# Editing a minibinder against a Toprim domain-containing protein

The target is a Toprim domain-containing protein from Bacilli.

Target sequence: MKVIVVEGKSDKLRIAPLIAEPVTILCTNGTVSATRLEELLQPYEGQDMIILVDADSSGDKLRKLVKREFPEANHFYIDRRYKEVATTPLRILKDVLITANIQVNKLLIEG

Starting binder sequence: MSSEEIKRIKKILFRALRAIRRFLRRLLRALAENGGDPEEIERLDRAVEEAYDRGMAEVARIA

Computed backbone of the complex, before any changes:
């Protein structure tokens, strides 16, 4: 089973329609401490953890905390040219999800 | 051992270390709430964190 960690609800809403398998998507909601991170992720410790956040300073801070507390988590990145998940083309997000070994809806994304 | 088996074992060990730290911190919180010495509790909390950090680093090095 798999869990994806994003920063906010808009990120979750953008990627959820692309996914073609049961996946839990968790939002950190912009404020992250080590304690809050542990509380958020502890119920999912047996699952494949996928970290997909904005290419900015808040995302960098989140990744640092995750690397310290959950070193087994798998990090995936959007190119900094897109800046935020909200401004990333859906085809790019699909490619990131495929690279993270997540099944995606091929019929919803026309090339 | 295969790379995939090593990753699986490391996941288990990381999870175990986090669980042990959560348990020990819960016990220290209970001691604080029941009149435990604040300086002794802080010393024990530091010892827990140091042991946790050391264990996490050891697991990370498993090849």
């Amino acid at each position: 089973m798999k869990v994806i960690v994003v920063e906010g609800k808009s990120d979750k809403l953008r990627i959820a329609p692309l996914i073609a398998e049961p996946v839990t998507i968790l939002c950190t909601n912009g404020t992250v401490s080590a304690t809050r991170l542990e509380e958020l992720l502890q119920p999912y410790e047996g699952q494949d953890m996928i970290i997909l956040v904005d290419a900015d300073s808040s995302g960098d801070k989140l990744r640092k905390l995750v690397k310290r507390e959950f070193p087994e988590a798998n990090h995936f990145y959007i190119d900094r040219r897109y800046k935020e998940v909200a401004t990333t083309p859906l085809r790019i997000l699909k490619d990131v999800l495929i690279t993270a070994n997540i099944q995606v809806n091929k019929l919803l994304i026309e090339g | 051992m295969s790379s995939e088996e090593i990753k699986r074992i490391k996941k288990i060990l990381f999870r175990a270390l986090r669980a042990i730290r959560r348990f020990l911190r819960r016990l220290l919180r209970a001691l604080a709430e029941n009149g435990g010495d604040p300086e002794e509790i802080e010393r024990l909390d530091r010892a827990v964190e140091e042991a946790y950090d050391r264990g996490m680093a050891e697991v990370a090095r498993i090849a």

All structures and outcomes here are computed predictions, untested by experiment.

## Trial 1: p.Arg22Tyr

The starting binder is the first template, the running best against which edits are compared. Its Arg22, in helix 1, rests against target Glu38 and Gln42 and forms salt bridges with Glu38 and Glu45. Is tyrosine here likely to make the binder stickier?

Result: No, likely far less sticky. No reliable binding pose emerges, probably because neutral tyrosine cannot replace the salt bridges.

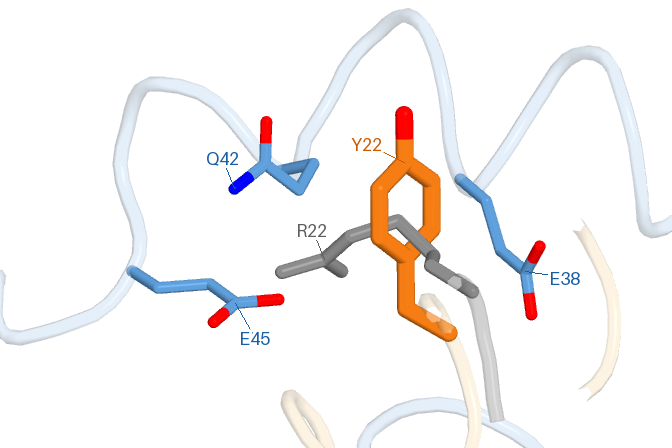
Binder edit p.Arg22Tyr near target Glu38, Gln42 and Glu45, with the old side chain gray, the new one orange and target residues blue. In every panel, a dashed line is a polar contact in that particular model; the text counts only contacts that most of the models share.

## Trial 2: p.Arg15His/p.Arg18Lys/p.Arg22Asn

Binder Arg15, Arg18 and Arg22, all in helix 1, pair with target Glu45. Arg18 also reaches target Glu72, Phe70 and the Glu69 backbone. Does replacing all three hurt binding?

Result: Yes, predicted binding suffers greatly, and the binder's placement becomes uncertain. Lost positive charge may be responsible, but no edit can be singled out.

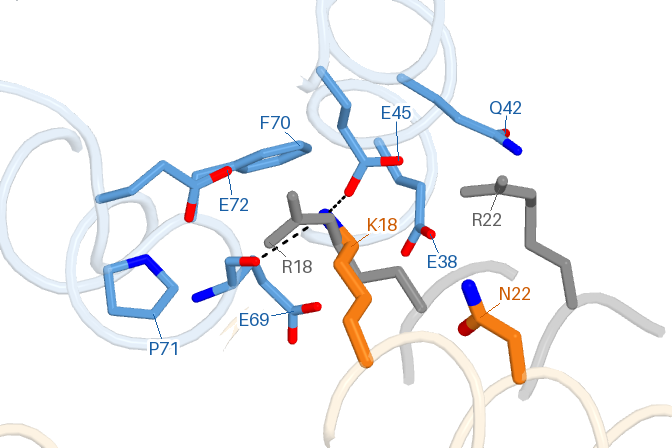
p.Arg18Lys/p.Arg22Asn near target Glu38, Glu45, Glu69 and Glu72.

## Trial 3: p.Arg15Tyr/p.Arg21Lys/p.Arg22Lys

Binder Arg21 forms salt bridges with target Glu38 and Glu69, while Arg15 and Arg22 share target Glu45. True or false: these edits strengthen binding?

Result: False; predicted binding is much weaker, with no dependable pose. The lysines retain their charge, so arginine's shape may matter, though the tyrosine could also be responsible.

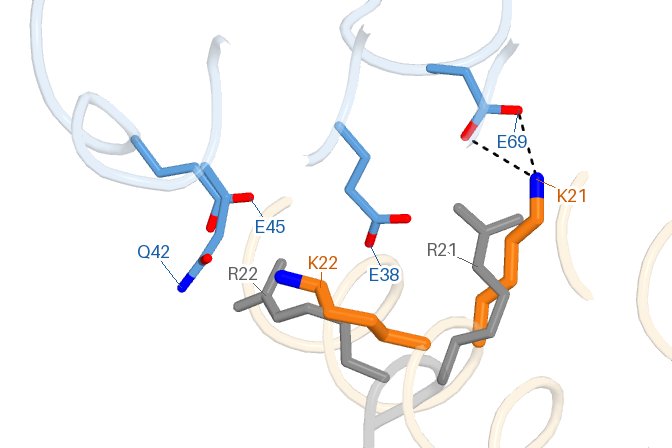
p.Arg21Lys/p.Arg22Lys near target Glu38, Gln42, Glu45 and Glu69.

## Trial 4: p.Arg15Ile

Binder Arg15 lies against Glu45, in a target loop, and pairs with its charge. Plainly, does isoleucine help or harm?

Result: It helps predicted binding, and this becomes the template. Ile15 still lies against Glu45, while binder Lys11 gains contact with target Gly46 and hydrogen bonds to the Gly46 and Gln47 backbone. Perhaps a compact side chain lets the helix settle closer, while other arginines satisfy Glu45.

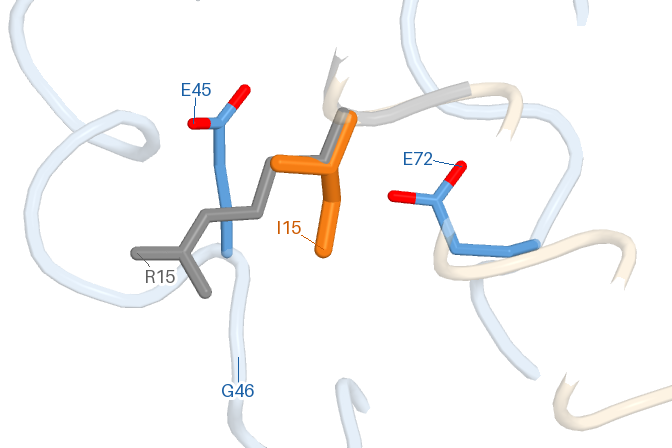
p.Arg15Ile near target Glu45, Gly46 and Glu72.

## Trial 5: p.Met56Phe

Binder Met56, in helix 2, sits against target Pro71. Is phenylalanine likely to make the binder stickier?

Result: No, likely less sticky. Phe56 also sits against Pro71, so the contacts do not explain the decline.

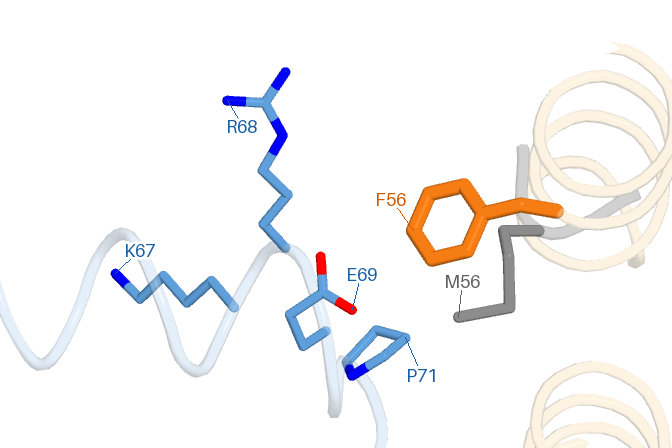
p.Met56Phe near target Arg68, Glu69 and Pro71.

## Trial 6: p.Arg54Ala

Binder Arg54, in helix 2, has no lasting contact with the target. Does trimming it to alanine hurt binding?

Result: No, predicted binding is essentially unchanged, and the template keeps Arg54. Alanine makes no lasting contact either, suggesting this charge contributes little.

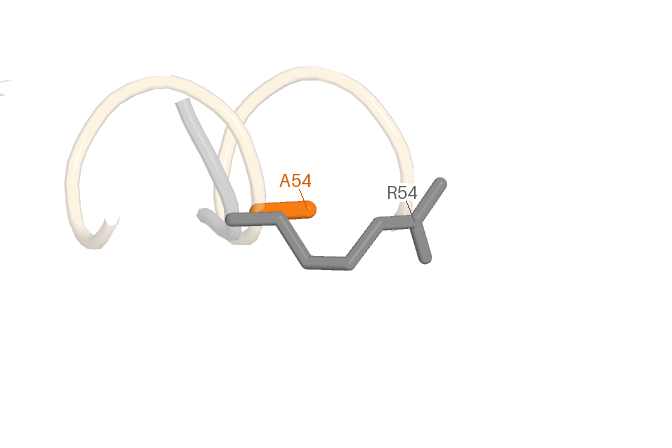
p.Arg54Ala, with no target residue close enough to draw.

## Trial 7: p.Tyr52Arg

In the template, Tyr52 of helix 2 only grazes target Glu69. True or false: arginine here strengthens binding?

Result: False; predicted binding is about the same, and the edit is set aside. Arg52 pairs with target Glu69 and hydrogen-bonds to the backbone of target Arg68, but also approaches that residue's positive charge. Attraction and repulsion may cancel.

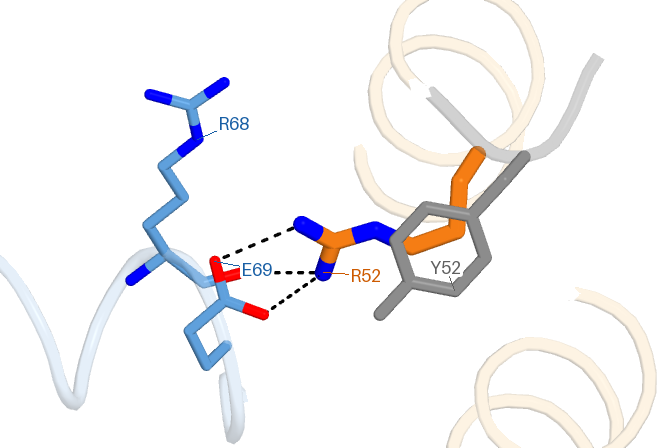
p.Tyr52Arg near target Arg68 and Glu69.

## Trial 8: p.Arg22Tyr

This edit returns on the template carrying Ile15, where Arg22 still engages target Glu38, Gln42 and Glu45. Does tyrosine help or harm here?

Result: It greatly harms predicted binding. Tyr22 keeps no stable hold on the target, again suggesting that this acidic patch favors a long, positive side chain.

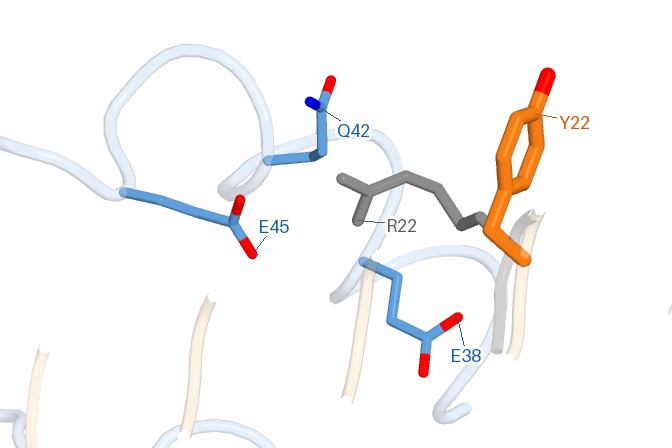
p.Arg22Tyr near target Glu38, Gln42 and Glu45.

## Trial 9: p.Lys11Asn

Binder Lys11, in helix 1, forms a salt bridge with target Asp48, hydrogen-bonds to the Gly46 and Gln47 backbone, and touches Gly46 and Glu72. Is asparagine likely to make the binder stickier?

Result: No, likely less sticky. Only the Glu72 contact remains, presumably because asparagine is too short for the loop and has no charge to offer Asp48.

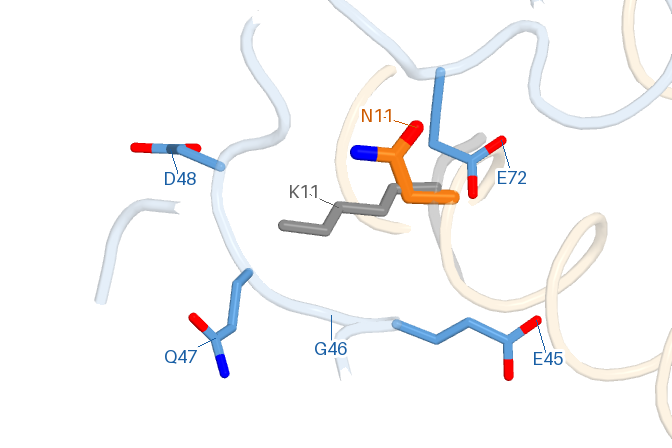
p.Lys11Asn near target Gly46, Gln47, Asp48 and Glu72.

## Trial 10: p.Lys11Phe/p.Phe14Asn/p.Arg21Ile

Along helix 1, binder Lys11 pairs with target Asp48, Phe14 covers target Pro71 and Glu72, and Arg21 bridges target Glu38 and Glu69. Do these replacements hurt binding?

Result: Yes, predicted binding falls sharply, and no trustworthy pose remains. Salt bridges and an aromatic surface are removed together, so their separate costs are unknown.

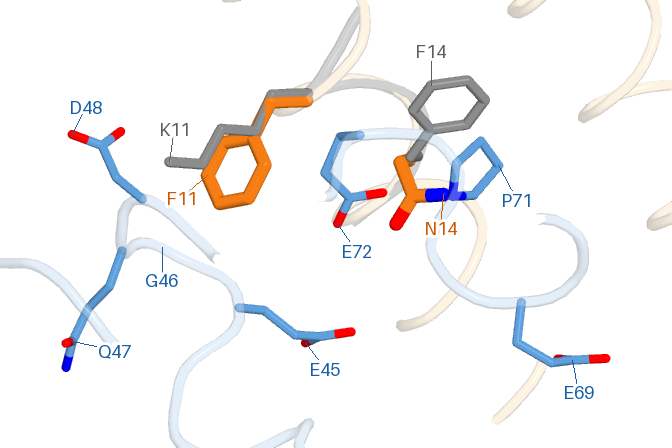
p.Lys11Phe/p.Phe14Asn, laid onto the template's pose, near target Asp48, Pro71 and Glu72.

## Trial 11: p.Arg18Asn

Binder Arg18 forms salt bridges with target Glu45 and Glu72, hydrogen-bonds to the Glu69 backbone and leans on Phe70. True or false: asparagine here strengthens binding?

Result: False; predicted binding is far weaker, and the binder finds no convincing position. A short, neutral amide probably cannot link these two target loops.

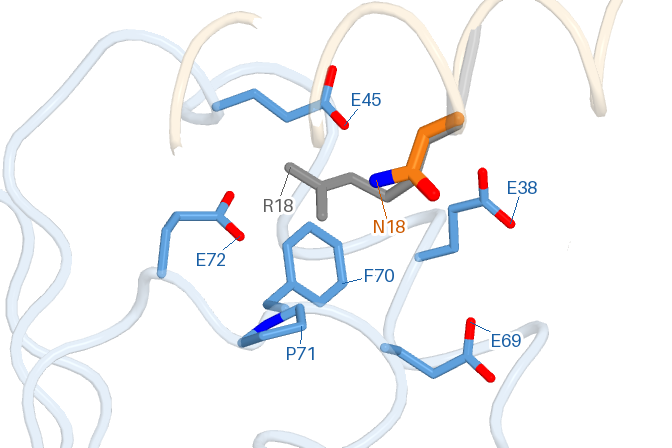
p.Arg18Asn, laid onto the template's pose, near target Glu45, Glu69, Phe70 and Glu72.

## Trial 12: p.Phe14Tyr/p.Tyr52Arg/p.Met56Phe

Binder Phe14 and Met56 both meet target Pro71, Phe14 also meets Glu72, and binder Tyr52 brushes target Glu69. Does this combination help or harm?

Result: It helps predicted binding, and all three edits join Ile15 in the template. Tyr14 keeps the old contacts, Arg52 pairs with Glu69 while lying near target Arg68, and Phe56 touches both Glu69 and Pro71. Binder Lys11 loses its contacts with target Gln47 and Glu72.

Alone, Arg52 made little difference and Phe56 was unfavorable, while Tyr14 has no separate trial. The gain could come from Tyr14 or from the edits working together.

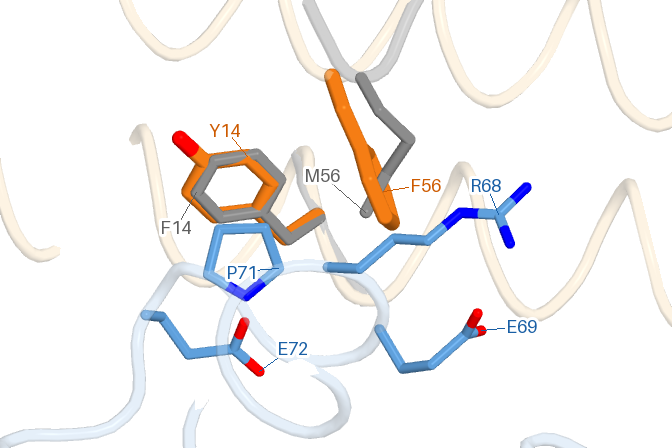
p.Phe14Tyr/p.Met56Phe near target Glu69, Pro71 and Glu72.

## Trial 13: p.Arg22Leu

Binder Arg22 now pairs with target Glu38 and lies along Glu38 and Gln42. Is leucine likely to make the binder stickier?

Result: No, likely less sticky. Leu22 touches only Glu38, and binder Arg21 also loses its salt bridge to that residue. Binder Phe56 leaves target Glu69, while binder Glu49 comes near that like charge. Although binder Lys11 regains target Glu72, nonpolar contact seems a poor substitute for charge pairing.

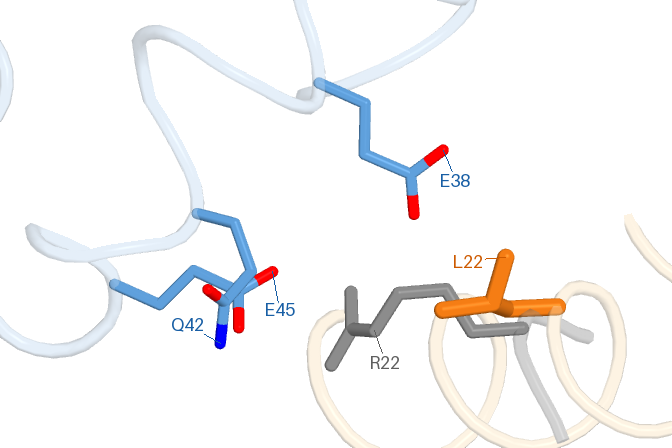
p.Arg22Leu near target Glu38, Gln42 and Glu45.

## Trial 14: p.Arg18Lys

Binder Arg18 still links target Glu45, Glu72, Phe70 and the Glu69 backbone. Does lysine, with the same charge, hurt binding?

Result: Yes, predicted binding drops steeply. Lys18 keeps the salt bridges but loses the backbone hydrogen bond and Phe70 contact. Binder Phe56 also loses target Glu69, though Lys11 recovers target Gln47 and Glu72. Charge alone appears insufficient: arginine's flat guanidinium group can donate hydrogen bonds over a wider span.

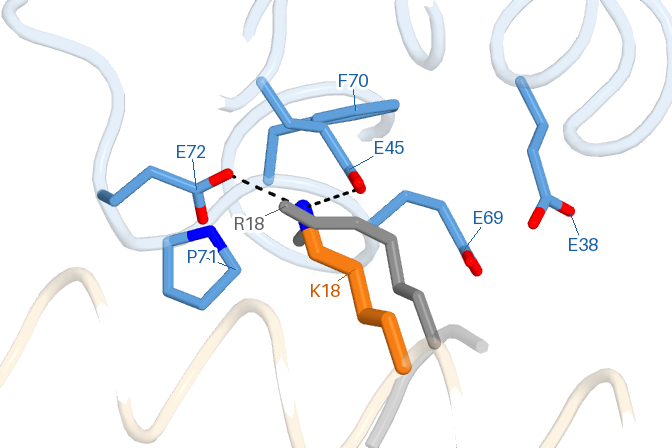
p.Arg18Lys near target Glu45, Glu69, Phe70 and Glu72.

## Trial 15: p.Arg18Phe

Besides its polar contacts, binder Arg18 presses against the aromatic target Phe70. True or false: phenylalanine at 18 strengthens binding?

Result: False; predicted binding is much weaker, with no reliable pose. The ring is flat but donates no hydrogen bonds, probably leaving target Glu45 and Glu72 unsatisfied.

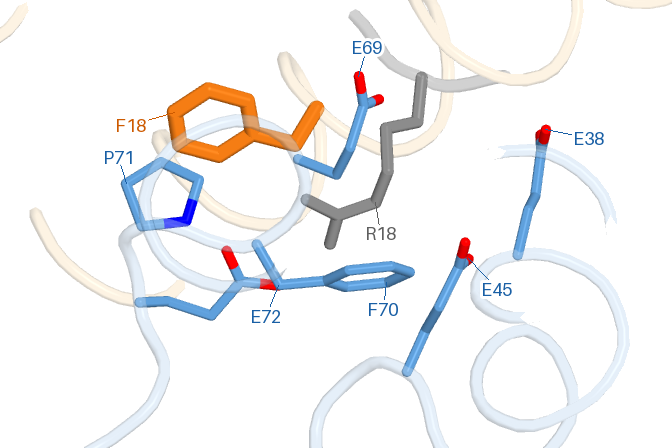
p.Arg18Phe near target Glu45, Glu69, Phe70 and Glu72.

## Trial 16: p.Lys11Arg

Binder Lys11 now holds just its salt bridge with target Asp48. Does arginine help or harm?

Result: Neither, really, in the prediction, so Lys11 stays. Arg11 keeps the bridge, touches target Gly46 and hydrogen-bonds to its backbone. Meanwhile, binder Phe56 loses target Glu69 and binder Glu49 approaches it, possibly offsetting the gain. Either long, positive side chain seems to serve.

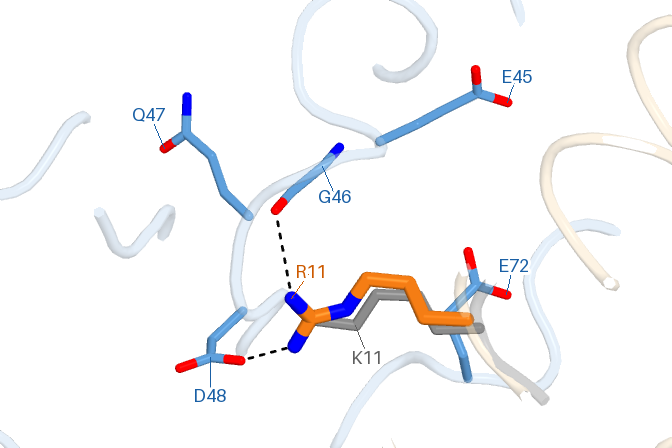
p.Lys11Arg near target Gly46 and Asp48.

## Trial 17: p.Arg18Ile

Binder Arg18 spans target Glu45 and Glu72, beside Phe70. Is isoleucine here likely to make the binder stickier?

Result: No, likely far less sticky, and the pose is uncertain. Isoleucine suits position 15, one helical turn away, but here it presumably lacks the necessary reach, charge and hydrogen bonding.

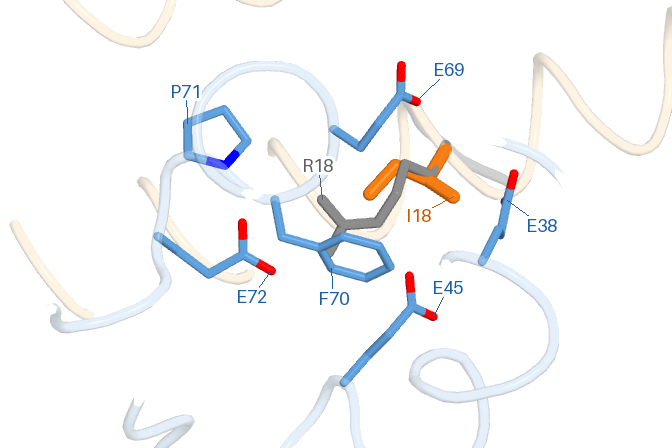
p.Arg18Ile, laid onto the template's pose, near target Glu45, Phe70 and Glu72.

## Trial 18: p.Arg29Ala

Binder Arg29, farther along helix 1, makes no persistent target contact. Does alanine hurt binding?

Result: No, predicted binding is essentially unchanged, and the template keeps Arg29. Ala29 makes no persistent contact either, suggesting that positive charge matters mainly where it meets a partner.

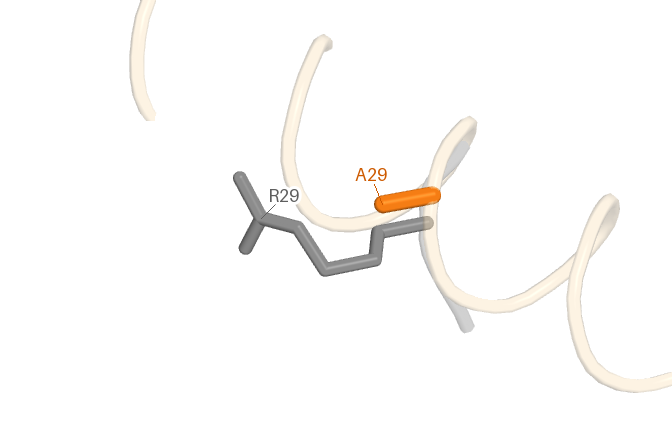
p.Arg29Ala, with no target residue close enough to draw.

## The final design

The best design is the template from trial 12, carrying p.Phe14Tyr/p.Arg15Ile/p.Tyr52Arg/p.Met56Phe. It is predicted to bind far better than the starting binder, with a confidently modelled interface.

Final binder sequence: MSSEEIKRIKKILYIALRAIRRFLRRLLRALAENGGDPEEIERLDRAVEEARDRGFAEVARIA

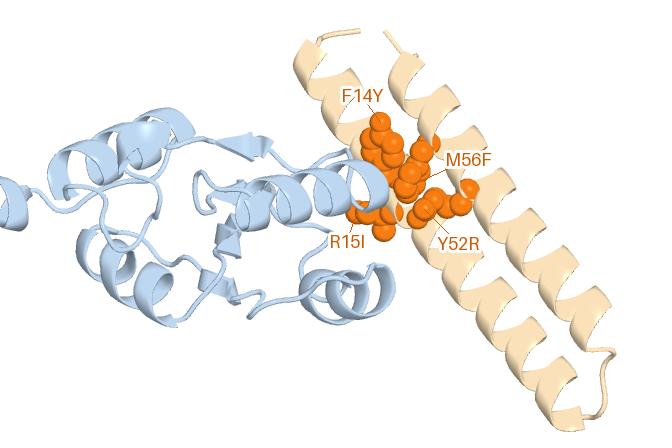
The whole final complex, with the target pale blue, the binder pale orange and side chains that differ from the start as orange spheres.

## What this target wants

The predictions favor precisely placed positive side chains on helix 1, facing the target's acidic surface. Binder Arg18 is central, joining target Glu45, Glu72, Phe70 and the Glu69 backbone; every replacement tried, even lysine, fares far worse. Binder position 22 favors arginine against target Glu38 and Gln42, and position 11 accepts lysine or arginine opposite target Asp48. Binder Arg21 bridges target Glu38 and Glu69, though it is never edited alone.

Around these charges, the predictions favor isoleucine over arginine at binder position 15, against target Glu45. The best design also places aromatic Tyr14 and Phe56 against target Pro71, and pairs its Arg52 with target Glu69 and its Asp53 with target Arg68. Tyr14, Arg52 and Phe56 are supported only as a set.

The predictions advise against replacing binder Arg18, putting neutral side chains at 11 or 22, or introducing Phe56 alone. Binder positions 29 and 54 tolerate alanine but gain nothing from it.